A tryptophan on one helix is the most distinctive residue of this site, which also takes in a second helix and neighbouring strands. The target is a STAS-like domain-containing protein from Pseudomonas, possibly just one domain of it, and the binder is an antibody Fv.

Target: MNAMTIYVAKDFTRMPCVRNREDGKNSGEEFRDEILLPALRTNDQVVVDLDGVLSLGSSFLEEAFGGLVRKGYFTAKELGAKLVLKFQLASYVEETWGYIKIARKES

Starting binder: VH: EVQLVESGGGLVQPGGSLRLSCEASEITFSNYGMNWVRQAPGKGLEWVSIILSSGLISYADSVKGRFTISRDNSKNTMYLQMNSLRAEDTAVYYCARSERGFTPGFWGQGTLVTVSS VL: QSVLTQPPSVSAAPGQKVTISCSGSSSNNDVYIISWYQQLPGTAPKLLIYDDDERPSGIPDRFSGSKSGTSATLGITGLQTGDEADYYCGTRDKVRNVYVFGGGTKLTVL

Predicted structure:
Amino acid sequence: MNAMTIYVAKDFTRMPCVRNREDGKNSGEEFRDEILLPALRTNDQVVVDLDGVLSLGSSFLEEAFGGLVRKGYFTAKELGAKLVLKFQLASYVEETWGYIKIARKES
Amino acid sequence: EVQLVESGGGLVQPGGSLRLSCEASEITFSNYGMNWVRQAPGKGLEWVSIILSSGLISYADSVKGRFTISRDNSKNTMYLQMNSLRAEDTAVYYCARSERGFTPGFWGQGTLVTVSS
Amino acid sequence: QSVLTQPPSVSAAPGQKVTISCSGSSSNNDVYIISWYQQLPGTAPKLLIYDDDERPSGIPDRFSGSKSGTSATLGITGLQTGDEADYYCGTRDKVRNVYVFGGGTKLTVL
Repeated sequence: MNAMTIYVAKDFTRMPCVRNREDGKNSGEEFRDEILLPALRTNDQVVVDLDGVLSLGSSFLEEAFGGLVRKGYFTAKELGAKLVLKFQLASYVEETWGYIKIARKES
Repeated sequence: EVQLVESGGGLVQPGGSLRLSCEASEITFSNYGMNWVRQAPGKGLEWVSIILSSGLISYADSVKGRFTISRDNSKNTMYLQMNSLRAEDTAVYYCARSERGFTPGFWGQGTLVTVSS
Repeated sequence: QSVLTQPPSVSAAPGQKVTISCSGSSSNNDVYIISWYQQLPGTAPKLLIYDDDERPSGIPDRFSGSKSGTSATLGITGLQTGDEADYYCGTRDKVRNVYVFGGGTKLTVL
């Protein structure tokens, strides 16, 4: 039952707004591959704390979180059990879970 | 076998304070989220608060600003500090170790808190 | 905020099967995870089902869980008089990160 918290503003970037590595530094793709996915694979629960970011992009959120499902790393049900999203503005949390829900595994 | 023992319940006047404790017998206490759940006499279950092993804390809206959850992993103990108590806080308070995430899994036997003049 | 709705009561004869429903809000809660709890008279609640359909150790397989869309169902087969209890569903509200219980269902075994 081990658990971990990722503090996005402190541990990654205060400006999570970029989708892919080719679009710039500190992308949703980079966050997913280098931080989020390893944490999910080694912990029973992962808290992603977005409090303290200066802006928050839909492209970043969809790539980091929807991309977990699209790339086939986790199903939406598995993420529902393992992932906790924390942010002061509930609409962003709701939006992110929306991306997880609608994502479909790519071949 | 896991055992959870709540203590600290009792009679208190409105506006008063009370501190509940939940002592766990298991050596892996630090790996689990811990919940408080209450049940008013003759009523259903009402979730109160959680402290995850990751350190995330959450409260029901009905207790925010008045109740504070904490844990001391070296003592295998969770606490609930209850301030500004109201008559509607009267309930049996259960501690519960999470089975997974937030889900209350293994439950103690509860401690009664009565808030009345 | 999530609301879980349960029928206030259900009944069935010993040896029969009964189901108890738990309905949540629709839409973005399609990824919600349901648990079920039994509370025998005068006792603490006990976890029966977690992760929609998983049984903790010690729960007999005559208790089962299922989910379709925003509705979850607890099934109990081979009813015994000792199954008379209150039954609660519960879930995490993933947006607000709070836990919620349904209002409870009293099962009477006649």

Every structure and outcome here is computed, and none has been checked by experiment. Numbering runs sequentially along each chain and follows no antibody scheme. Binder residues are marked heavy or light, and each variant is compared with the reference, the best design so far.

## Light 95 in CDR-L3

Problem: Light Val95 rests against target Ala90 and Glu94. Is light V95E predicted to bind at least as well as the reference?

Solution: No, it falls far short. The glutamate loses Ala90 and lies against Glu94, where the like charges probably repel.

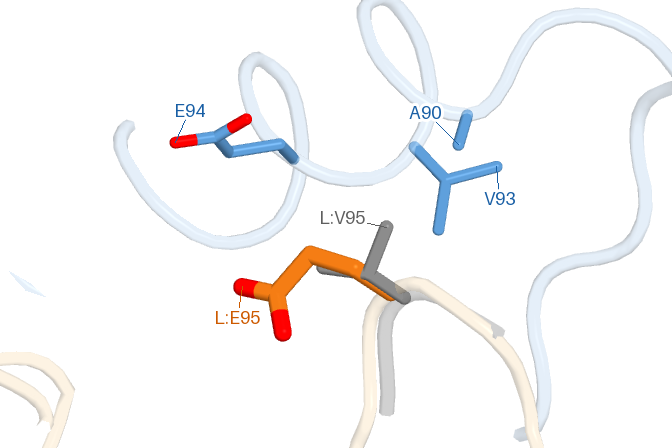
Light V95E is shown near Ala90, Val93 and Glu94, with the old side chain gray, the new one orange and target residues blue. Here and below, any dashes link polar atoms that lie close in one sampled model; a bond that most other predictions lack is treated as absent in the text.

## Heavy 54 in CDR-H2

Problem: Heavy Ser54 sits against target Ala3 and Met4. Does heavy S54F leave predicted binding intact?

Solution: No, it impairs it severely. Phenylalanine keeps only Ala3, suggesting that the ring is too bulky to settle against this strand.

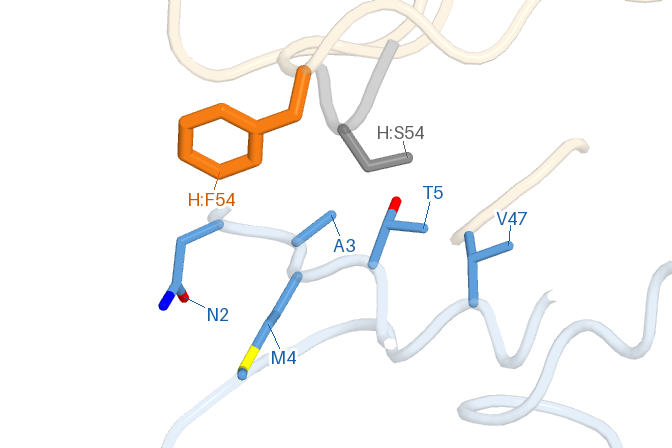
Heavy S54F is shown with target Ala3, Met4, Thr5 and Val47.

## Light 52 in CDR-L2

Problem: Light Asp52 forms a salt bridge with target Lys77. Is predicted binding preserved, improved or reduced after light D52P?

Solution: Greatly reduced. Proline makes no lasting contact, light Ile33 loses Lys77, and light Lys94 loses Gly80. Removing the charge and constraining the backbone may both contribute.

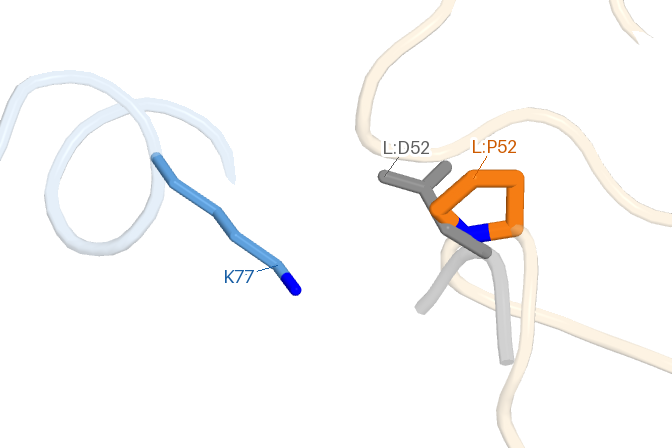
Light D52P is shown with target Lys77.

## Light 33 in CDR-L1

Problem: Light Ile33 leans on target Lys77. With light I33V, would the modelled complex be more or less stable?

Solution: Less stable. Valine only grazes Lys77 and Ala81, apparently too short to fill the space. A new backbone hydrogen bond between heavy Asn31 and target Met1 does not compensate.

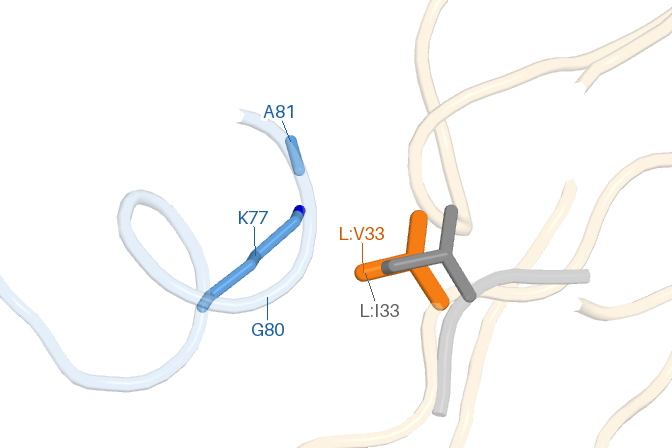
Light I33V is shown with target Lys77, Gly80 and Ala81.

## Heavy 52 in CDR-H2

Problem: Heavy Leu52 brushes target Gln45 and Val47. Is heavy L52E expected to measure up to the reference?

Solution: Yes, it about matches it, though the reference stays. Glutamate lightly touches Gln45 and Val84. Heavy Leu56 trades Val47 for Lys86, heavy Phe102 gains Gln45 and Ala81, and heavy Ser54 loses Ala3, changes that may cancel out.

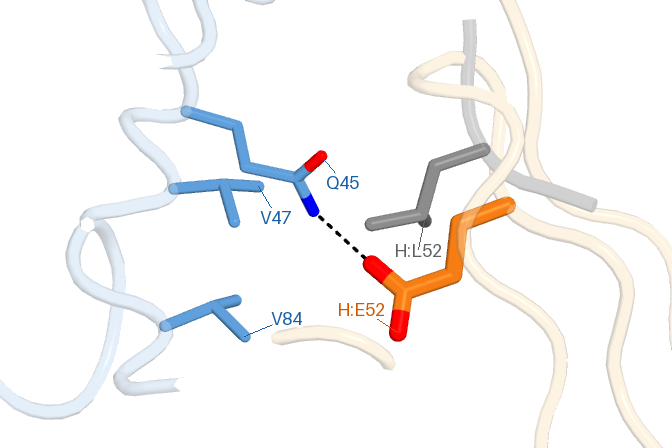
Heavy L52E is shown with target Gln45, Val47 and Val84.

## Heavy 102 in CDR-H3

Problem: Heavy Phe102 makes glancing contact with target Val84. Does predicted binding survive heavy F102H?

Solution: No, it suffers badly. Histidine actually sits closer against Gln45 and Val84, while heavy Leu56 gains Lys86 and heavy Ser54 loses Ala3. These contacts do not explain the drop; perhaps the more hydrophobic ring supports the loop.

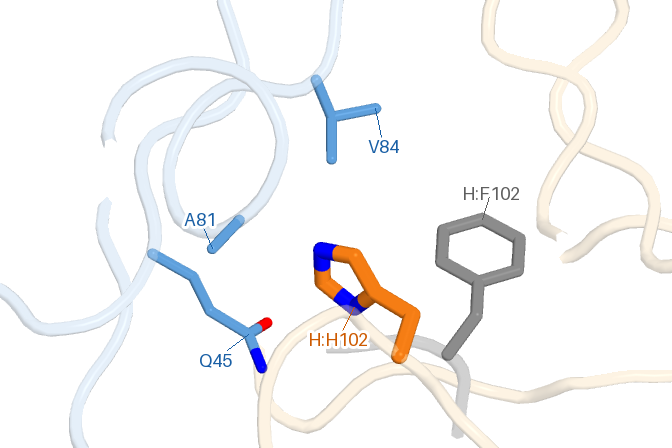
Heavy F102H is shown with target Gln45, Ala81 and Val84.

## Heavy 32, heavy 100 and light 53

Problem: Heavy Tyr32 rests on target Met1, heavy Arg100 skims Ala81 and Lys82, and light Asp53 skims Lys77. Does heavy Y32F + heavy R100S + light D53L preserve, improve or reduce predicted binding?

Solution: It reduces it. Phenylalanine keeps Met1, but the serine and leucine make no lasting contact. Losing an acid near Lys77 could matter, although no single mutation can be blamed.

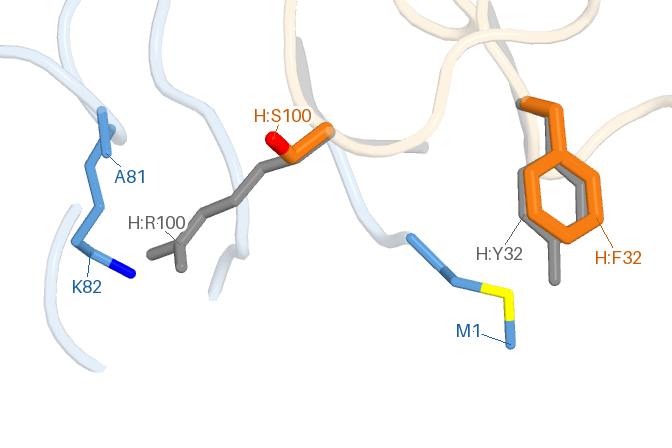
Heavy Y32F + heavy R100S is shown with target Met1, Ala81 and Lys82.

## Light 94 in CDR-L3

Problem: Light Lys94 lies against target Gly80 and Trp97. Would light K94Q make the modelled complex more or less stable?

Solution: More stable, and this variant becomes the reference. Glutamine stays against Trp97 and adds a hydrogen bond to it through its own backbone, though heavy Ser54 loses Ala3. A neutral side chain may be easier to bury here, on a face already rich in lysines.

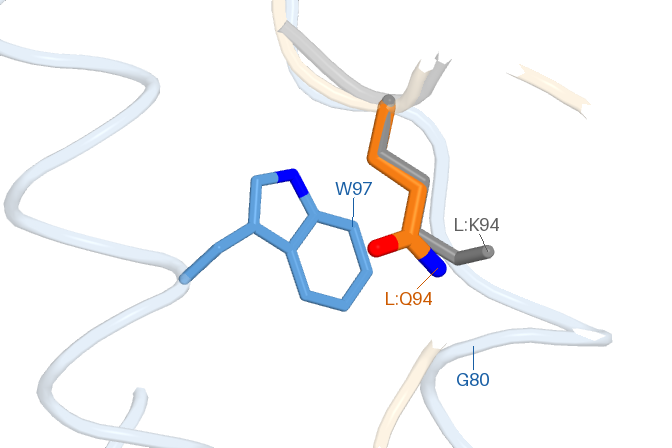
Light K94Q is shown with target Gly80 and Trp97.

## Light 94 again

Problem: Light Gln94 now touches target Trp97 and makes that backbone bond. Does light Q94D reach the new bar in predicted binding?

Solution: No, it falls short. Aspartate keeps both interactions, so they do not account for the difference. Since glutamine beats both lysine and aspartate, the position seems to prefer an uncharged side chain.

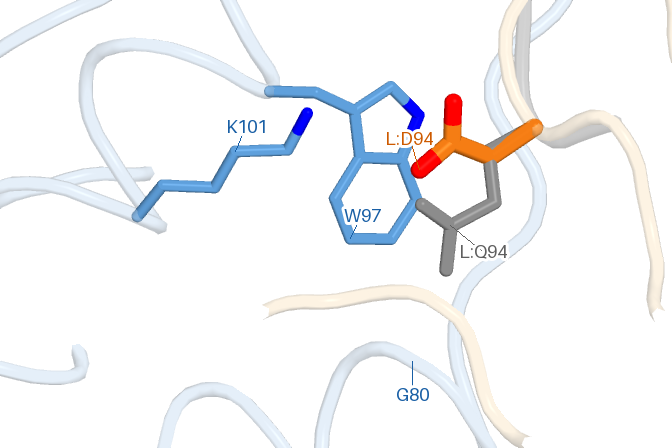
Light Q94D is shown with target Gly80, Trp97 and Lys101.

## Heavy 101 in CDR-H3

Problem: Heavy Gly101 is in faint contact with target Gln45 and Ala81. Does heavy G101A leave predicted binding intact?

Solution: Yes, essentially untouched, and the reference stays. The methyl group seems to fit, and a hydrogen bond forms between this backbone and that of Ala81, without clear benefit.

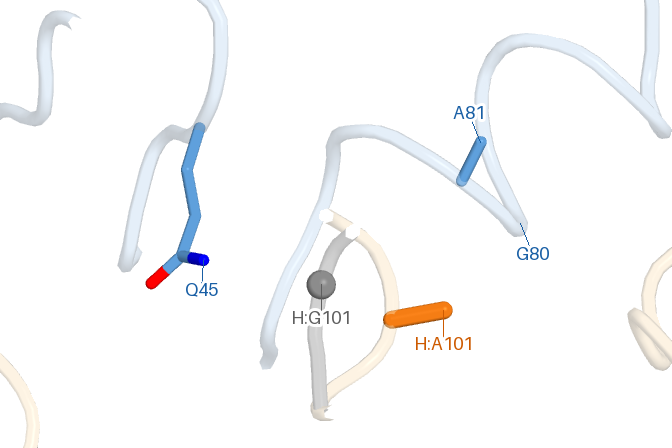
Heavy G101A is shown with target Gln45, Gly80 and Ala81.

## Heavy 52 again

Problem: In the current reference, heavy Leu52 just grazes target Gln45. Is predicted binding preserved, improved or reduced after heavy L52F?

Solution: Sharply reduced. The ring meets Val84, and heavy Asn31 and Phe102 gain contacts. However, light Asp53 loses a salt bridge with Lys77, and light Arg92 loses its hydrogen bond to the Gly80 backbone. The rigid ring may shift the binder in a way leucine and glutamate do not.

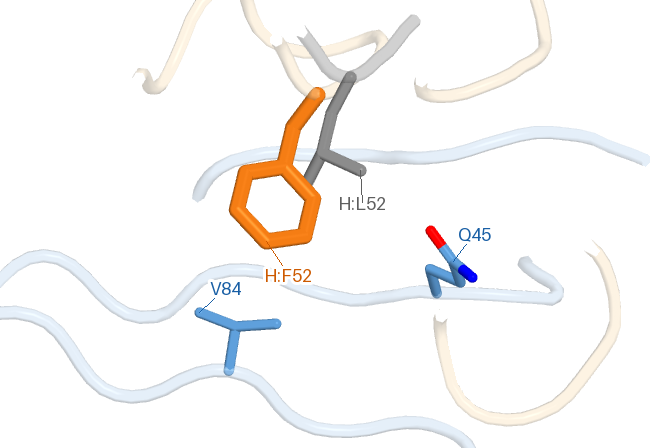
Heavy L52F is shown with target Gln45 and Val84.

## Heavy 33 in CDR-H1

Problem: Heavy Gly33 has no lasting contact with the target. With heavy G33N, would the modelled complex be more or less stable?

Solution: More stable, so the mutation joins light K94Q in the reference. Asparagine hydrogen-bonds to target Gln45. Amides can both donate and accept such bonds, and this new pairing probably explains the gain.

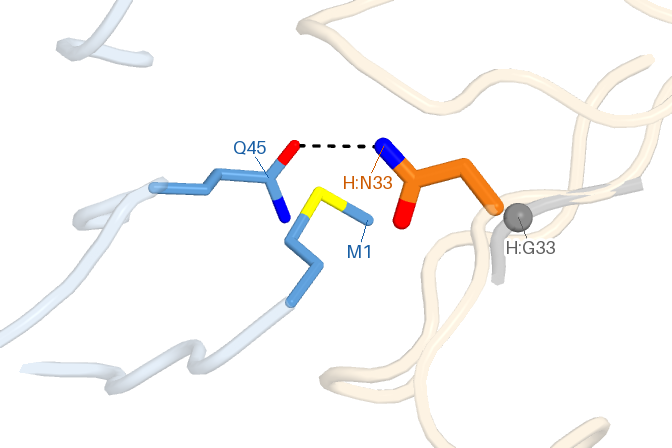
Heavy G33N is shown with target Met1 and Gln45.

## Light 32 in CDR-L1

Problem: Light Tyr32 has no steady hold on the target. Is light Y32V predicted to do at least as well as the reference?

Solution: Yes, it roughly matches it, and the reference is unchanged. Valine also stays clear of the target, and light Asp52 loses some close contact with Lys77. The aromatic ring appears dispensable.

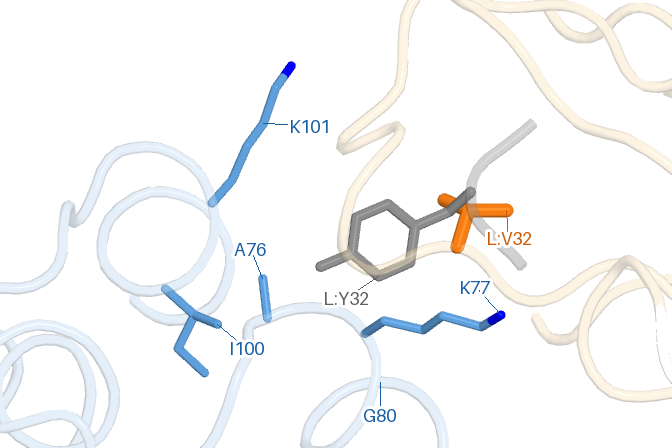
Light Y32V is shown with target Ala76, Lys77, Gly80, Ile100 and Lys101.

## Light 92 in CDR-L3

Problem: Light Arg92 hydrogen-bonds to the backbone of target Gly80 and Leu83. Does light R92L leave predicted binding intact?

Solution: No, it impairs it, even though heavy Leu56 gains contact with Val47. Leucine loses touch with the target. It lacks the reach and the donor groups that let arginine bind backbone carbonyls, which is the likely cost.

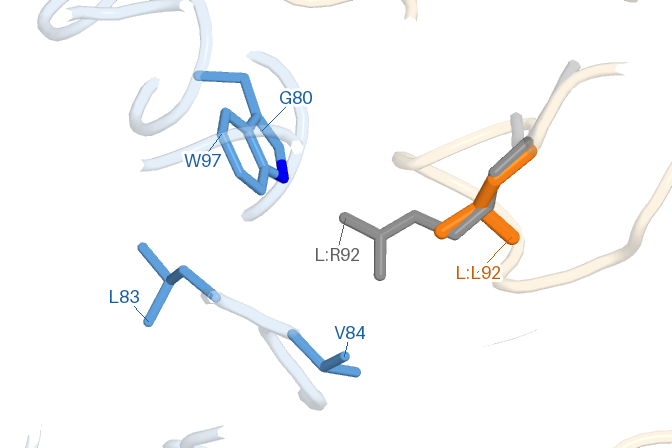
Light R92L is shown with target Gly80, Leu83, Val84 and Trp97.

## Heavy 54, light 30 and light 31

Problem: Heavy Ser54 now only brushes target Thr5, Gln45 and Val47, while light Asp30 and Val31 make no lasting contact. Is predicted binding preserved, improved or reduced after heavy S54T + light D30V + light V31I?

Solution: Improved, and all three mutations enter the reference. Heavy Thr54 fits against Ala3, Met4 and Val47. The backbone of light Val30 hydrogen-bonds to Lys101, and light Ile31 nestles against Ala76, Trp97 and Lys101.

Nearby, light Asn29 gains Glu94 and Gly98, and heavy Leu52 gains Val84. Light Asp52 loosens against Lys77, light Asp53 loses its salt bridge, and light Val95 loses Ala90. Snugger filling by branched side chains plausibly outweighs these losses, but the credit belongs to the set.

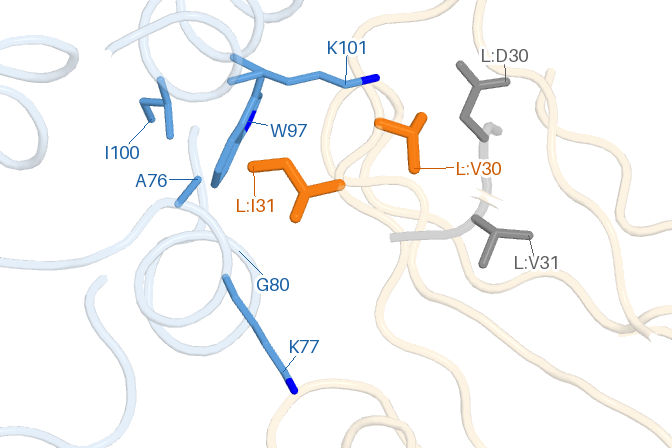
Light V31I + light D30V is shown with target Ala76, Trp97 and Lys101, the old binder laid onto the new pose.

## Light 51 in CDR-L2

Problem: Light Asp51 hydrogen-bonds to target Lys77 through its own backbone. Would light D51Y make the modelled complex more or less stable?

Solution: About equally stable, so the reference stays. The bond survives, as it needs no particular side chain. Tyrosine adds contact with Lys77 and Ala81, perhaps offsetting the lost negative charge.

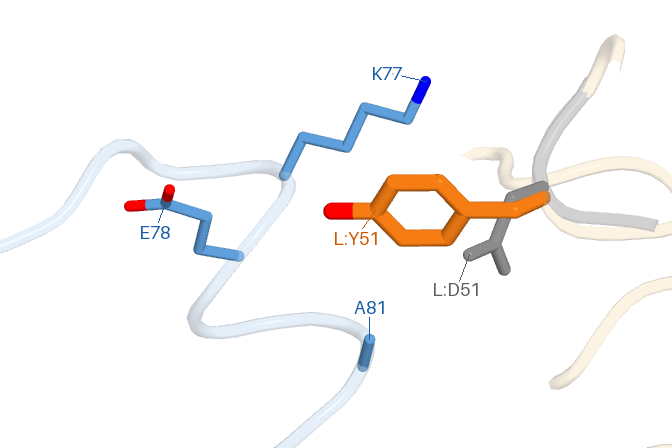
Light D51Y is shown with target Lys77, Glu78 and Ala81.

## Light 95 again

Problem: Light Val95 now lies against target Glu94 and Trp97. Does light V95G hold its own in predicted binding?

Solution: Yes, it about equals the reference, which is kept. Glycine only skims Ala90, Val93, Glu94 and Trp97. Valine's bulk thus seems to add little, suggesting that glutamate's earlier penalty comes from what it introduces, most likely its charge.

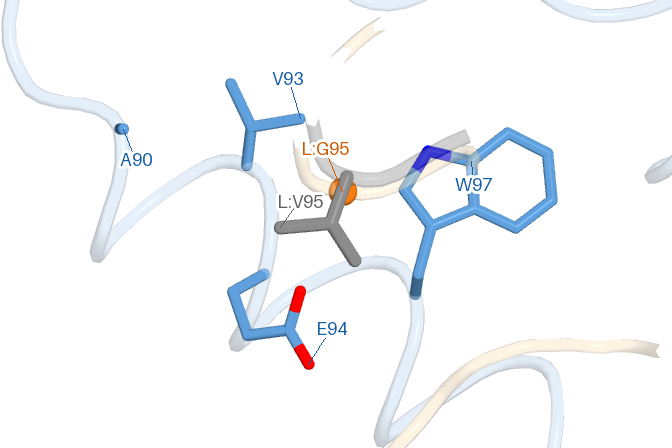
Light V95G is shown with target Ala90, Val93, Glu94 and Trp97.

## Heavy 56 in CDR-H2

Problem: Heavy Leu56 rests on target Val47 and Lys86. Does heavy L56F leave predicted binding intact?

Solution: Yes, much as before, and the reference stands. Phenylalanine keeps both partners and reaches Val84, which heavy Leu52 loses. One contact seems simply to replace another.

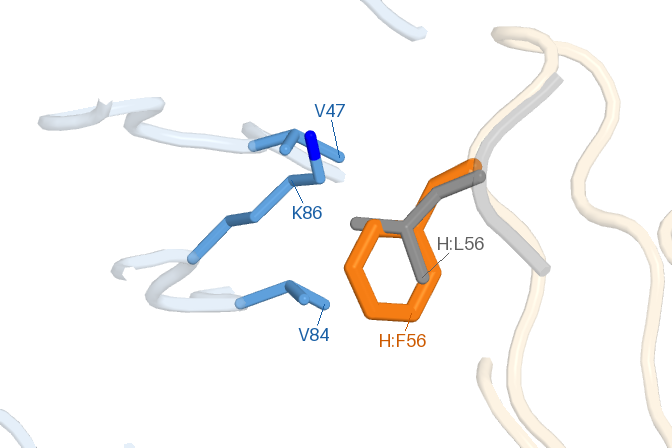
Heavy L56F is shown with target Val47, Val84 and Lys86.

## What the target wants

The best design carries heavy G33N + heavy S54T + light D30V + light V31I + light K94Q. It is predicted to bind far better than the start, with a confidently modelled interface.

Final binder: VH: EVQLVESGGGLVQPGGSLRLSCEASEITFSNYNMNWVRQAPGKGLEWVSIILSTGLISYADSVKGRFTISRDNSKNTMYLQMNSLRAEDTAVYYCARSERGFTPGFWGQGTLVTVSS VL: QSVLTQPPSVSAAPGQKVTISCSGSSSNNVIYIISWYQQLPGTAPKLLIYDDDERPSGIPDRFSGSKSGTSATLGITGLQTGDEADYYCGTRDQVRNVYVFGGGTKLTVL

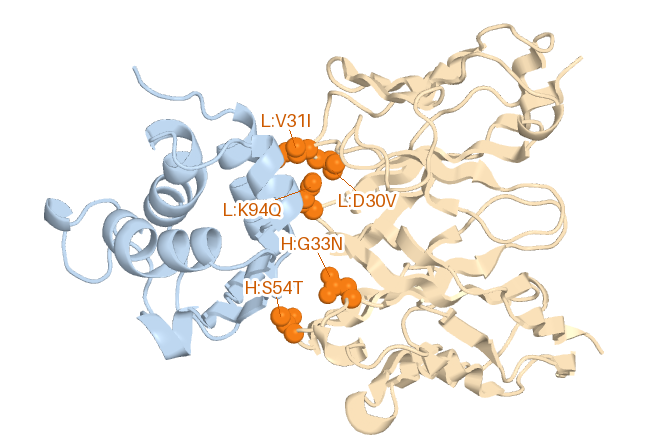
The final complex is shown with the target pale blue, the binder pale orange and side chains that differ from the start as orange spheres.

On the helices, the predictions favor uncharged side chains around target Trp97: glutamine at light 94 and, as part of a group of mutations, isoleucine at light 31. Target Lys77 is best served by aspartate at light 52 and isoleucine at light 33. Arginine at light 92 supplies hydrogen bonds to the Gly80 and Leu83 backbone, while light Asn97, never varied, bonds to that of Leu85.

On the strands, the predictions favor asparagine at heavy 33 to pair with Gln45, a small side chain such as threonine at heavy 54, and leucine or phenylalanine at heavy 56 over Val47 and Lys86. Heavy 102 does better as phenylalanine than as histidine.

They disfavor an acid at light 95 beside target Glu94, a charge at light 94, proline at light 52, a shorter side chain at light 33 or 92, and phenylalanine at heavy 52 or 54. Extra contact alone does not ensure better predicted binding, especially when it displaces interactions elsewhere.